Student: Our target is D-fructose-6-phosphate amidotransferase from Burkholderia, possibly just one domain of it: MTAYIVFDIDVHDARGYEEYREIGAPTVAEFGGRFLVRGGEAATLEGAWSPRRVVVLEFDSIERAQAWYESDGYRRAREIRERTARTIGIIVQGAAPATTVGERG
The binder is an 82-residue minibinder, and it starts out as: SERLRELAEEALRRIIREVGGENEKEVRDFVEFALEVHEREPDEDNKQDVLAYARELEEEGVKDSDKVLELVLEFLRELKRQ

Computed backbone of the complex, before any changes:
Amino acid sequence: MTAYIVFDIDVHDARGYEEYREIGAPTVAEFGGRFLVRGGEAATLEGAWSPRRVVVLEFDSIERAQAWYESDGYRRAREIRERTARTIGIIVQGAAPATTVGERG
Amino acid sequence: SERLRELAEEALRRIIREVGGENEKEVRDFVEFALEVHEREPDEDNKQDVLAYARELEEEGVKDSDKVLELVLEFLRELKRQ
């Protein structure tokens, strides 16, 4: 069942972070993932959260998302991200897809 | 591309006209950064990358960094129209 990784990335070294994007972005597709949100504009609806760069990734499963995150290829990129930004992130289980019989979503 | 680099030079001259030449190197580096992120991902919105760069310039005390940011965002929009 699909899973998502959500990052909120507060970049403090813009040029260094671009190196992370160059190295890290291709590794997502290698694990069958795709970007659903890639730094798009965000607006706070409520709460004290002030998002910076929001990234949402989709994977076929939590296991695939975890495998990507821990892969050698992404690990090298992650080291750059950690030097150039402060990140909070989660992996979250997607909802079951709707059936041909109605369902509450 | 040669066309996009011409737009970058034009943007730099426009910005320097607006804010003066005191920080010309920093402004040039910012314009080049915006061009580089555009060329890497031309179909995406690269605004957050540009905003992060601008915060660095503000922290360094670059004069009129808010106006420079505004004009670099305009340049980024012009790039996307190409």
């Amino acid at each position: 069942m699909t899973a998502y990784i959500v990052f909120d990335i507060d970049v403090h070294d813009a040029r260094g972070y671009e190196e992370y994007r160059e190295i890290g972005a291709p590794t997502v597709a290698e694990f069958g993932g795709r970007f659903l949100v890639r730094g798009g504009e965000a607006a706070t609806l409520e709460g004290a959260w002030s998002p910076r760069r929001v990234v949402v990734l989709e994977f076929d499963s939590i296991e695939r998302a975890q495998a990507w995150y821990e892969s050698d290829g992404y690990r090298r990129a992650r080291e750059i991200r950690e030097r150039t930004a402060r990140t909070i992130g989660i992996i979250v289980q997607g909802a079951a897809p709707a059936t041909t019989v109605g369902e509450r979503g | 591309s040669e066309r996009l680099r011409e737009l970058a030079e034009e943007a730099l001259r426009r910005i320097i006209r607006e804010v003066g030449g005191e920080n010309e190197k920093e402004v040039r580096d910012f314009v080049e950064f915006a061009l580089e992120v555009h060329e890497r991902e031309p179909d995406e919105d690269n605004k957050q990358d540009v905003l992060a760069y601008a915060r660095e310039l503000e922290e360094e005390g670059v004069k009129d960094s808010d106006k420079v940011l505004e004009l670099v965002l305009e340049f980024l929009r012009e790039l996307k129209r190409q």
Where do the two meet?

Tutor: Mostly along a target helix running from A14 to E22, flanked by strand residues D10, V11, R38 and R53 and by loop residues H12, D13, G39, G40, E41 and R52. It is a highly charged surface, with acids E18, E19 and E22 close to arginines R15, R21, R38, R52 and R53. The binder covers it with helix 2, helix 3 and the loop between them. On helix 2, F33 and V37 pack against the target helix, while E36 pairs with R15 and R40 with E18. In the loop, E41 pairs with R38. On helix 3, D49 pairs with R21 and R53, A52 rests on V11, and Y53 rests on A14. Keep in mind that the structures and the binding outcomes here are all computed estimates, and only experiments could confirm them.

Student: Let me begin near the start of helix 3. Does Q48D reduce the binder's predicted affinity for the target?

Tutor: Yes, it is predicted to reduce it. Q48 only grazes the target's G39, R52 and R53. An acid beside two arginines sounds attractive, but the model gives D48 no reliable placement, so the contacts don't explain the loss. The working design keeps Q48.

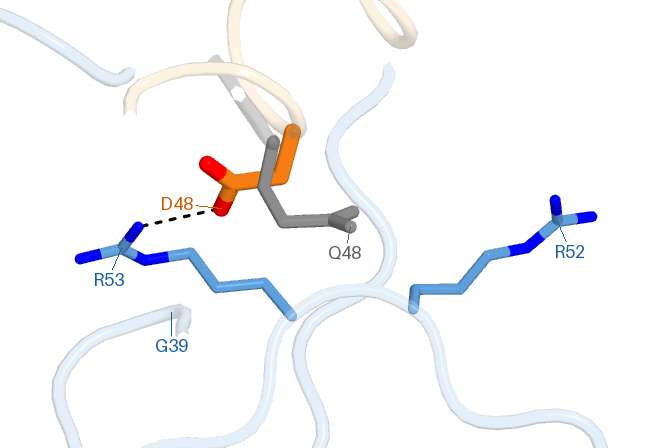
Close-up of Q48D, with the old side chain in gray, the new one in orange and target residues G39, R52 and R53 in blue. Dashes in these pictures mark polar contacts in a single prediction; a bond that most other predictions lack is treated as absent in the text.

Student: Further along the same helix, can R55L be regarded as beneficial for engagement of the target?

Tutor: No, it is predicted to be strongly detrimental. R55 lies against the target's R52, a neighbor of like charge, so one might expect leucine to be a relief. The prediction says otherwise, and with no dependable pose for L55, the contacts can't tell us why. R55 stays.

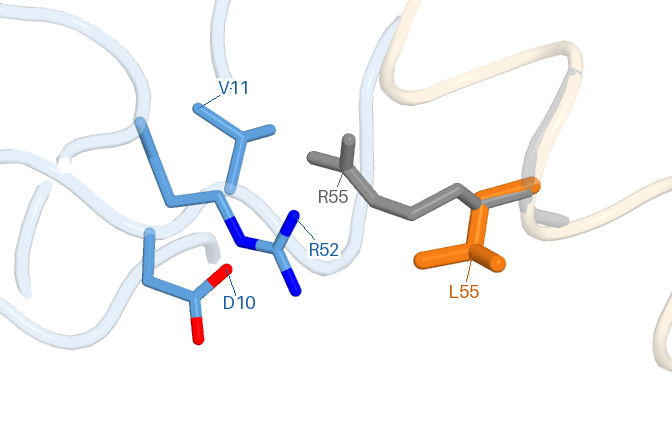
Close-up of R55L, the variant laid onto the earlier design's pose, with target residues D10, V11 and R52.

Student: Suppose D49V were present, also on helix 3. Would this become a poorer binder of the target?

Tutor: No, a far better one, by prediction. D49 pairs with the target's R21 and R53 but also sits near E18, another acid. V49 gives up those pairings and packs on Y17 instead. Meanwhile the binder's E44, in the loop, picks up salt bridges with R21, R38 and R53, though R55 no longer packs on R52. A likely reason is that valine removes the clash of like charges with E18 while E44 takes over the arginines. V49 joins the working design.

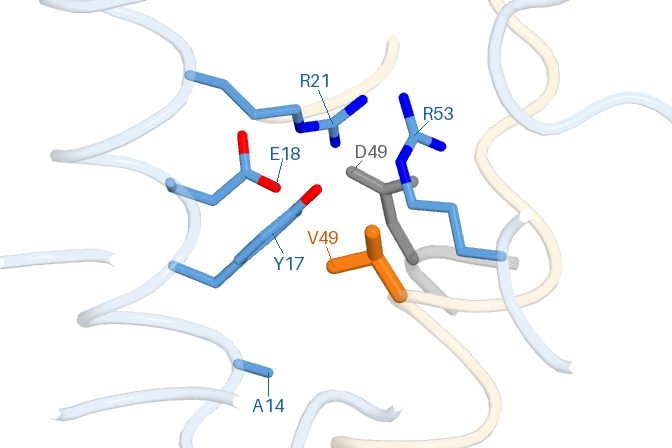
Close-up of D49V, with target residues A14, Y17, E18, R21 and R53.

Student: That makes E44 interesting. If I introduce E44M, does predicted binding go down?

Tutor: Yes, it drops a long way in the prediction. E44 packs on the target's R21, R38 and R53 and pairs with all three. Methionine has no charge to offer them, which probably accounts for the loss, although M44 has no trustworthy pose to check that against. The working design keeps E44.

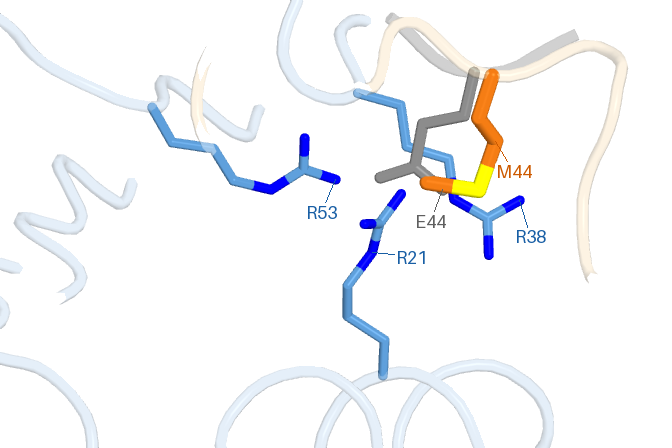
Close-up of E44M, with target residues R21, R38 and R53.

Student: Back to position 48. I would like to know how the Q48W variant compares with the working design in its predicted affinity for the target.

Tutor: It is expected to fall short. On paper W48 looks good: it keeps Q48's packing on the target's R52 and R53 and adds a hydrogen bond to the backbone of R52, while A52 gains packing on A14. These contacts don't explain the loss. The side chain's bulk may carry a cost they don't show. Q48 remains.

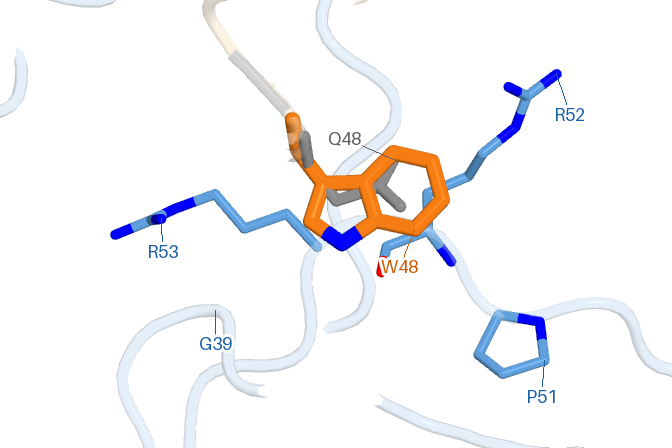
Close-up of Q48W, with target residues G39, P51, R52 and R53.

Student: A52 sits mid-helix against V11. Does A52S reduce the binder's predicted affinity for the target?

Tutor: Yes, and the predicted reduction is large. S52 still packs on the target's V11 and even gains a hydrogen bond to its backbone, so the contact list alone would mislead us. Perhaps a polar group is poorly suited to a spot where alanine meets valine. A52 stays in place.

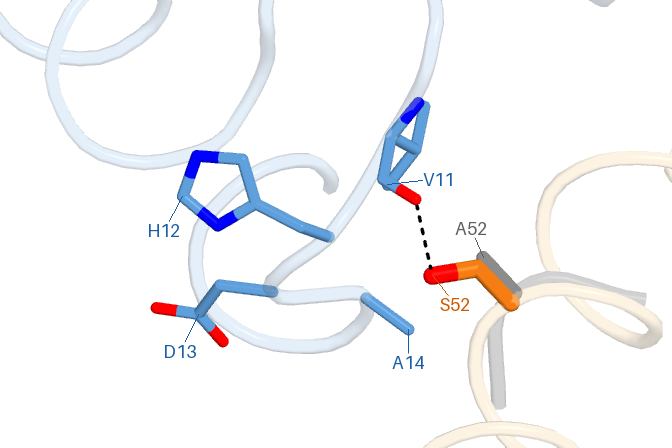
Close-up of A52S, with target residues V11, H12, D13 and A14.

Student: Can E44Y, an aromatic in that loop, be regarded as beneficial for engagement of the target?

Tutor: No, it is predicted to be detrimental. E44's salt bridges with the target's R21, R38 and R53 disappear, and Y44 settles into no lasting contact of its own. As with methionine, the missing negative charge is the likeliest reason. The working design is unchanged.

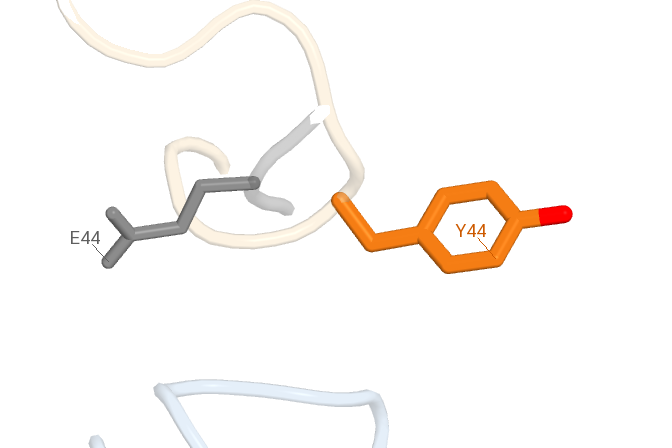
Close-up of E44Y, the old binder laid onto the new pose, with no target residue close enough to be drawn.

Student: Suppose Y53M were present on helix 3. Would this become a poorer binder of the target?

Tutor: Yes, a much poorer one, according to the prediction. Oddly, M53 packs on both A14 and R15 of the target, where Y53 packs on A14 alone. Other contacts appear too: D29 pairs with R15, R40 packs on E22, and the backbones of D45 and target R38 hydrogen-bond. None of this explains the drop. The loss of the aromatic ring may matter, but that is a guess. Y53 stays.

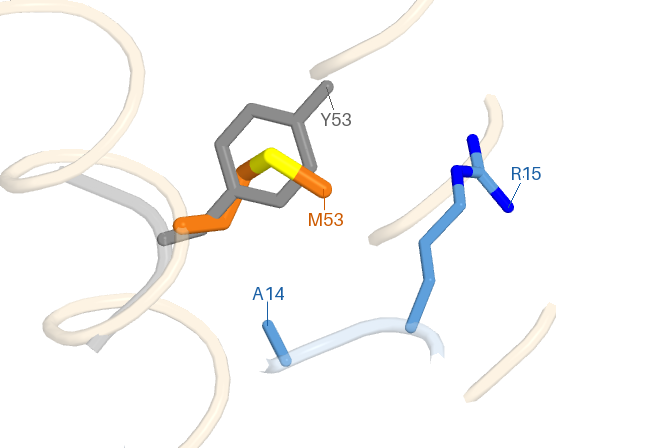
Close-up of Y53M, with target residues A14 and R15.

Student: And if I introduce R55Y, does predicted binding go down?

Tutor: Yes, it drops. In the working design, R55 pairs with the target's D10 and hydrogen-bonds to the backbone of V11, despite having R52 nearby. Y55 holds no stable contact. Tyrosine lacks the positive charge that D10 can pair with, and so does the leucine tried earlier, so that is a reasonable explanation for both. R55 is kept.

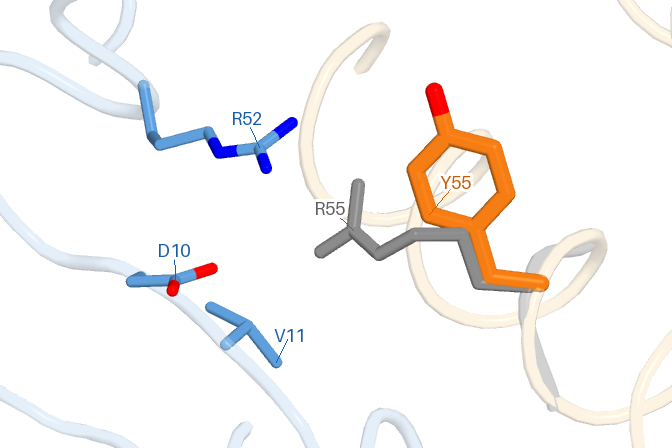
Close-up of R55Y, with target residues D10, V11 and R52.

Student: Now the start of the loop. How does the E41F variant compare with the working design in its predicted affinity for the target?

Tutor: It is predicted to outperform it. E41 has a salt bridge with the target's R38; F41 gives that up and packs on E18 and R21. Around it, V49 also packs on R21, and the backbones of D45 and R38 hydrogen-bond, though E36 now sits near E18, acid beside acid. The broad ring probably gains more by covering its neighbors than the single salt bridge was worth. F41 is carried forward.

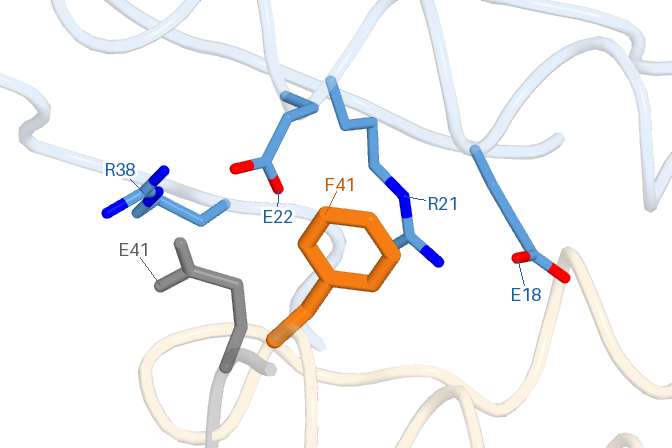
Close-up of E41F, with target residues E18, R21, E22 and R38.

Student: Next door, at the end of helix 2, does R40L reduce the binder's predicted affinity for the target?

Tutor: Yes, it is predicted to reduce it. R40 pairs with the target's E18 and E22, while L40 merely packs on E18. F41 gains packing on E22, but that evidently doesn't make up for it. Leucine can't answer those acids with a positive charge, which is the probable cause. R40 stays.

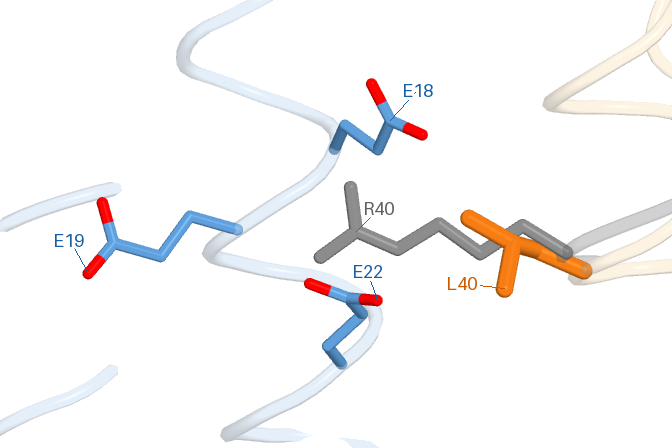
Close-up of R40L, with target residues E18, E19 and E22.

Student: Can Q48L be regarded as beneficial for engagement of the target?

Tutor: No, it is predicted to be severely detrimental. Q48 packs on the target's R52 and R53, whereas L48 reaches only R53, and the hydrogen bond from D45's backbone to R53 is lost as well. A greasy side chain has little to offer two arginines, which may be part of the reason. Q48 holds its place.

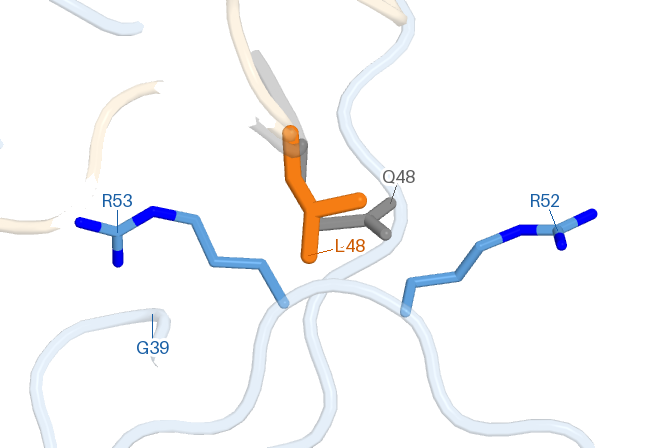
Close-up of Q48L, with target residues G39, R52 and R53.

Student: Suppose E44R were present. Would this become a poorer binder of the target?

Tutor: Yes, a far poorer one, the prediction says. E44 pairs with R21, R38 and R53 of the target. R44 would bring a positive charge to three positive charges, and repulsion is the natural inference, though the model finds no settled pose for it. E44 stays.

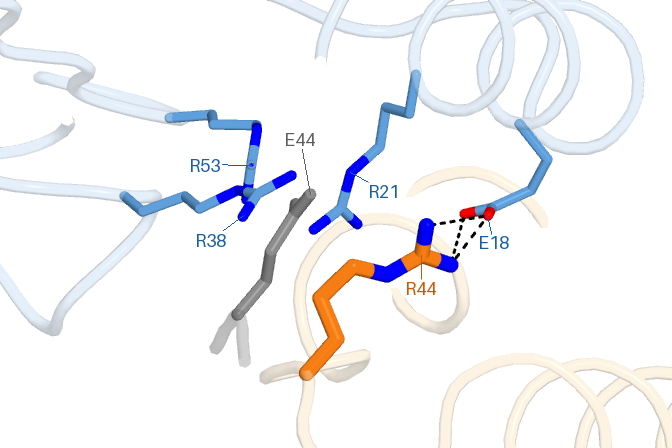
Close-up of E44R, with target residues E18, R21, R38 and R53.

Student: If I introduce A52P, does predicted binding go down?

Tutor: Yes, it falls steeply. P52 actually packs on more of the target, touching V11, H12 and A14, and V49 adds packing on R53. But R55 loses its salt bridge with D10, along with its closeness to R52. Proline fits badly in the middle of a helix, so a disturbed helix 3 is a plausible cause. The working design keeps A52.

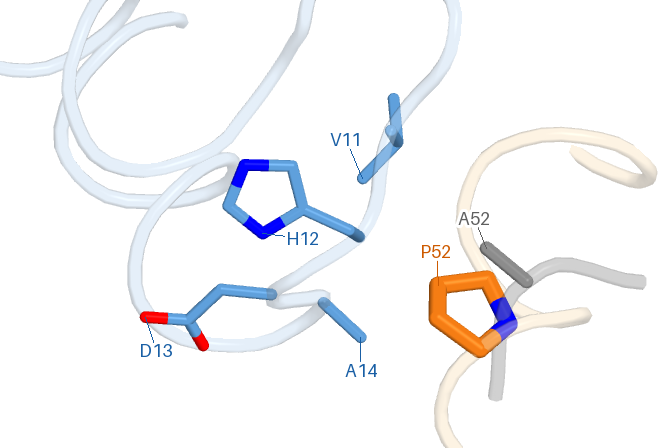
Close-up of A52P, with target residues V11, H12, D13 and A14.

Student: Then a subtler mutation, E44D. How does that variant compare with the working design in its predicted affinity for the target?

Tutor: It is predicted to do better. D44 repeats E44's contacts exactly, with salt bridges to the target's R21, R38 and R53 and packing on R38. Nearby, D43 starts packing on R38 and E36 on E18. The charge is kept on a shorter side chain, which may suit the loop, but the contacts explain the gain only in part. D44 enters the working design.

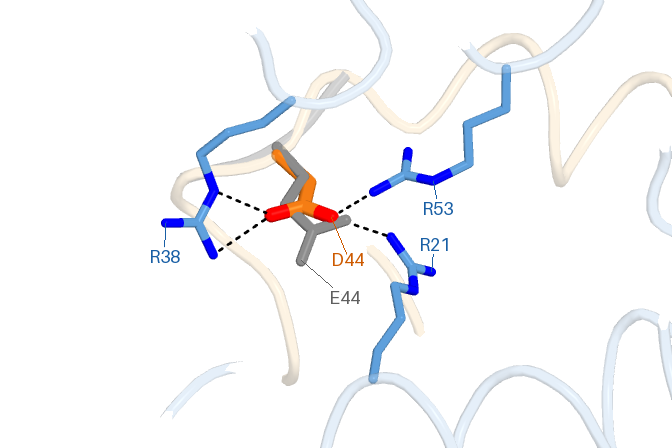
Close-up of E44D, with target residues R21, R38 and R53.

Student: And Q48S: does it reduce the binder's predicted affinity for the target?

Tutor: No, it leaves it about as it was. S48 loses the packing on the target's R52 but hydrogen-bonds to R53 and still packs on it. R55 now packs on R52, and E56 on H12 and D13, while E36 loses its packing on E18. The small polar side chain seems to be an even trade for glutamine. With no gain to carry forward, Q48 stays.

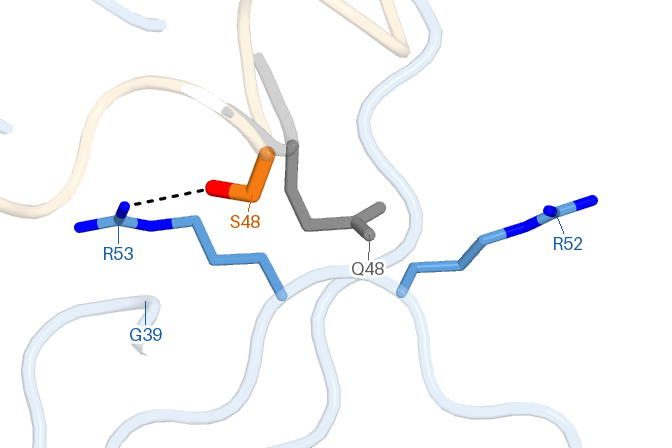
Close-up of Q48S, with target residues G39, R52 and R53.

Student: So which design comes out best?

Tutor: The one carrying D49V + E41F + E44D, which is predicted to bind far better than the starting design: SERLRELAEEALRRIIREVGGENEKEVRDFVEFALEVHERFPDDDNKQVVLAYARELEEEGVKDSDKVLELVLEFLRELKRQ

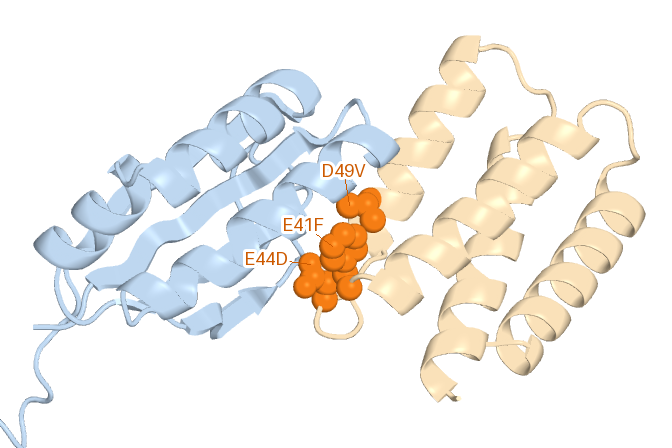
The whole final complex, with the target in pale blue, the binder in pale orange, and the side chains that differ from the start as orange spheres.

Student: What does this target want from a binder, then?

Tutor: Above all, the predictions favor matching its charges. Position 44 faces R21, R38 and R53 and wants an acid, aspartate a little more than glutamate; methionine, tyrosine and arginine all lose there. R40 answers the acids E18 and E22, and R55 answers D10, so both should stay positive; the uncharged replacements tried at each did worse.

Between those charges, the predictions favor apolar cover. Valine at 49 and phenylalanine at 41 each beat an acid, though each was the only replacement tried, and contacts elsewhere shifted as well. Position 52 wants plain alanine, not serine or proline, and 53 favors tyrosine over methionine. Position 48 accepts glutamine or serine, while aspartate, tryptophan and leucine all cost affinity in the model.

Avoid judging a mutation by its contact count, since several losing variants gained contacts. And F33, E36 and V37 touch the target helix throughout but were never varied, so their importance is still an assumption.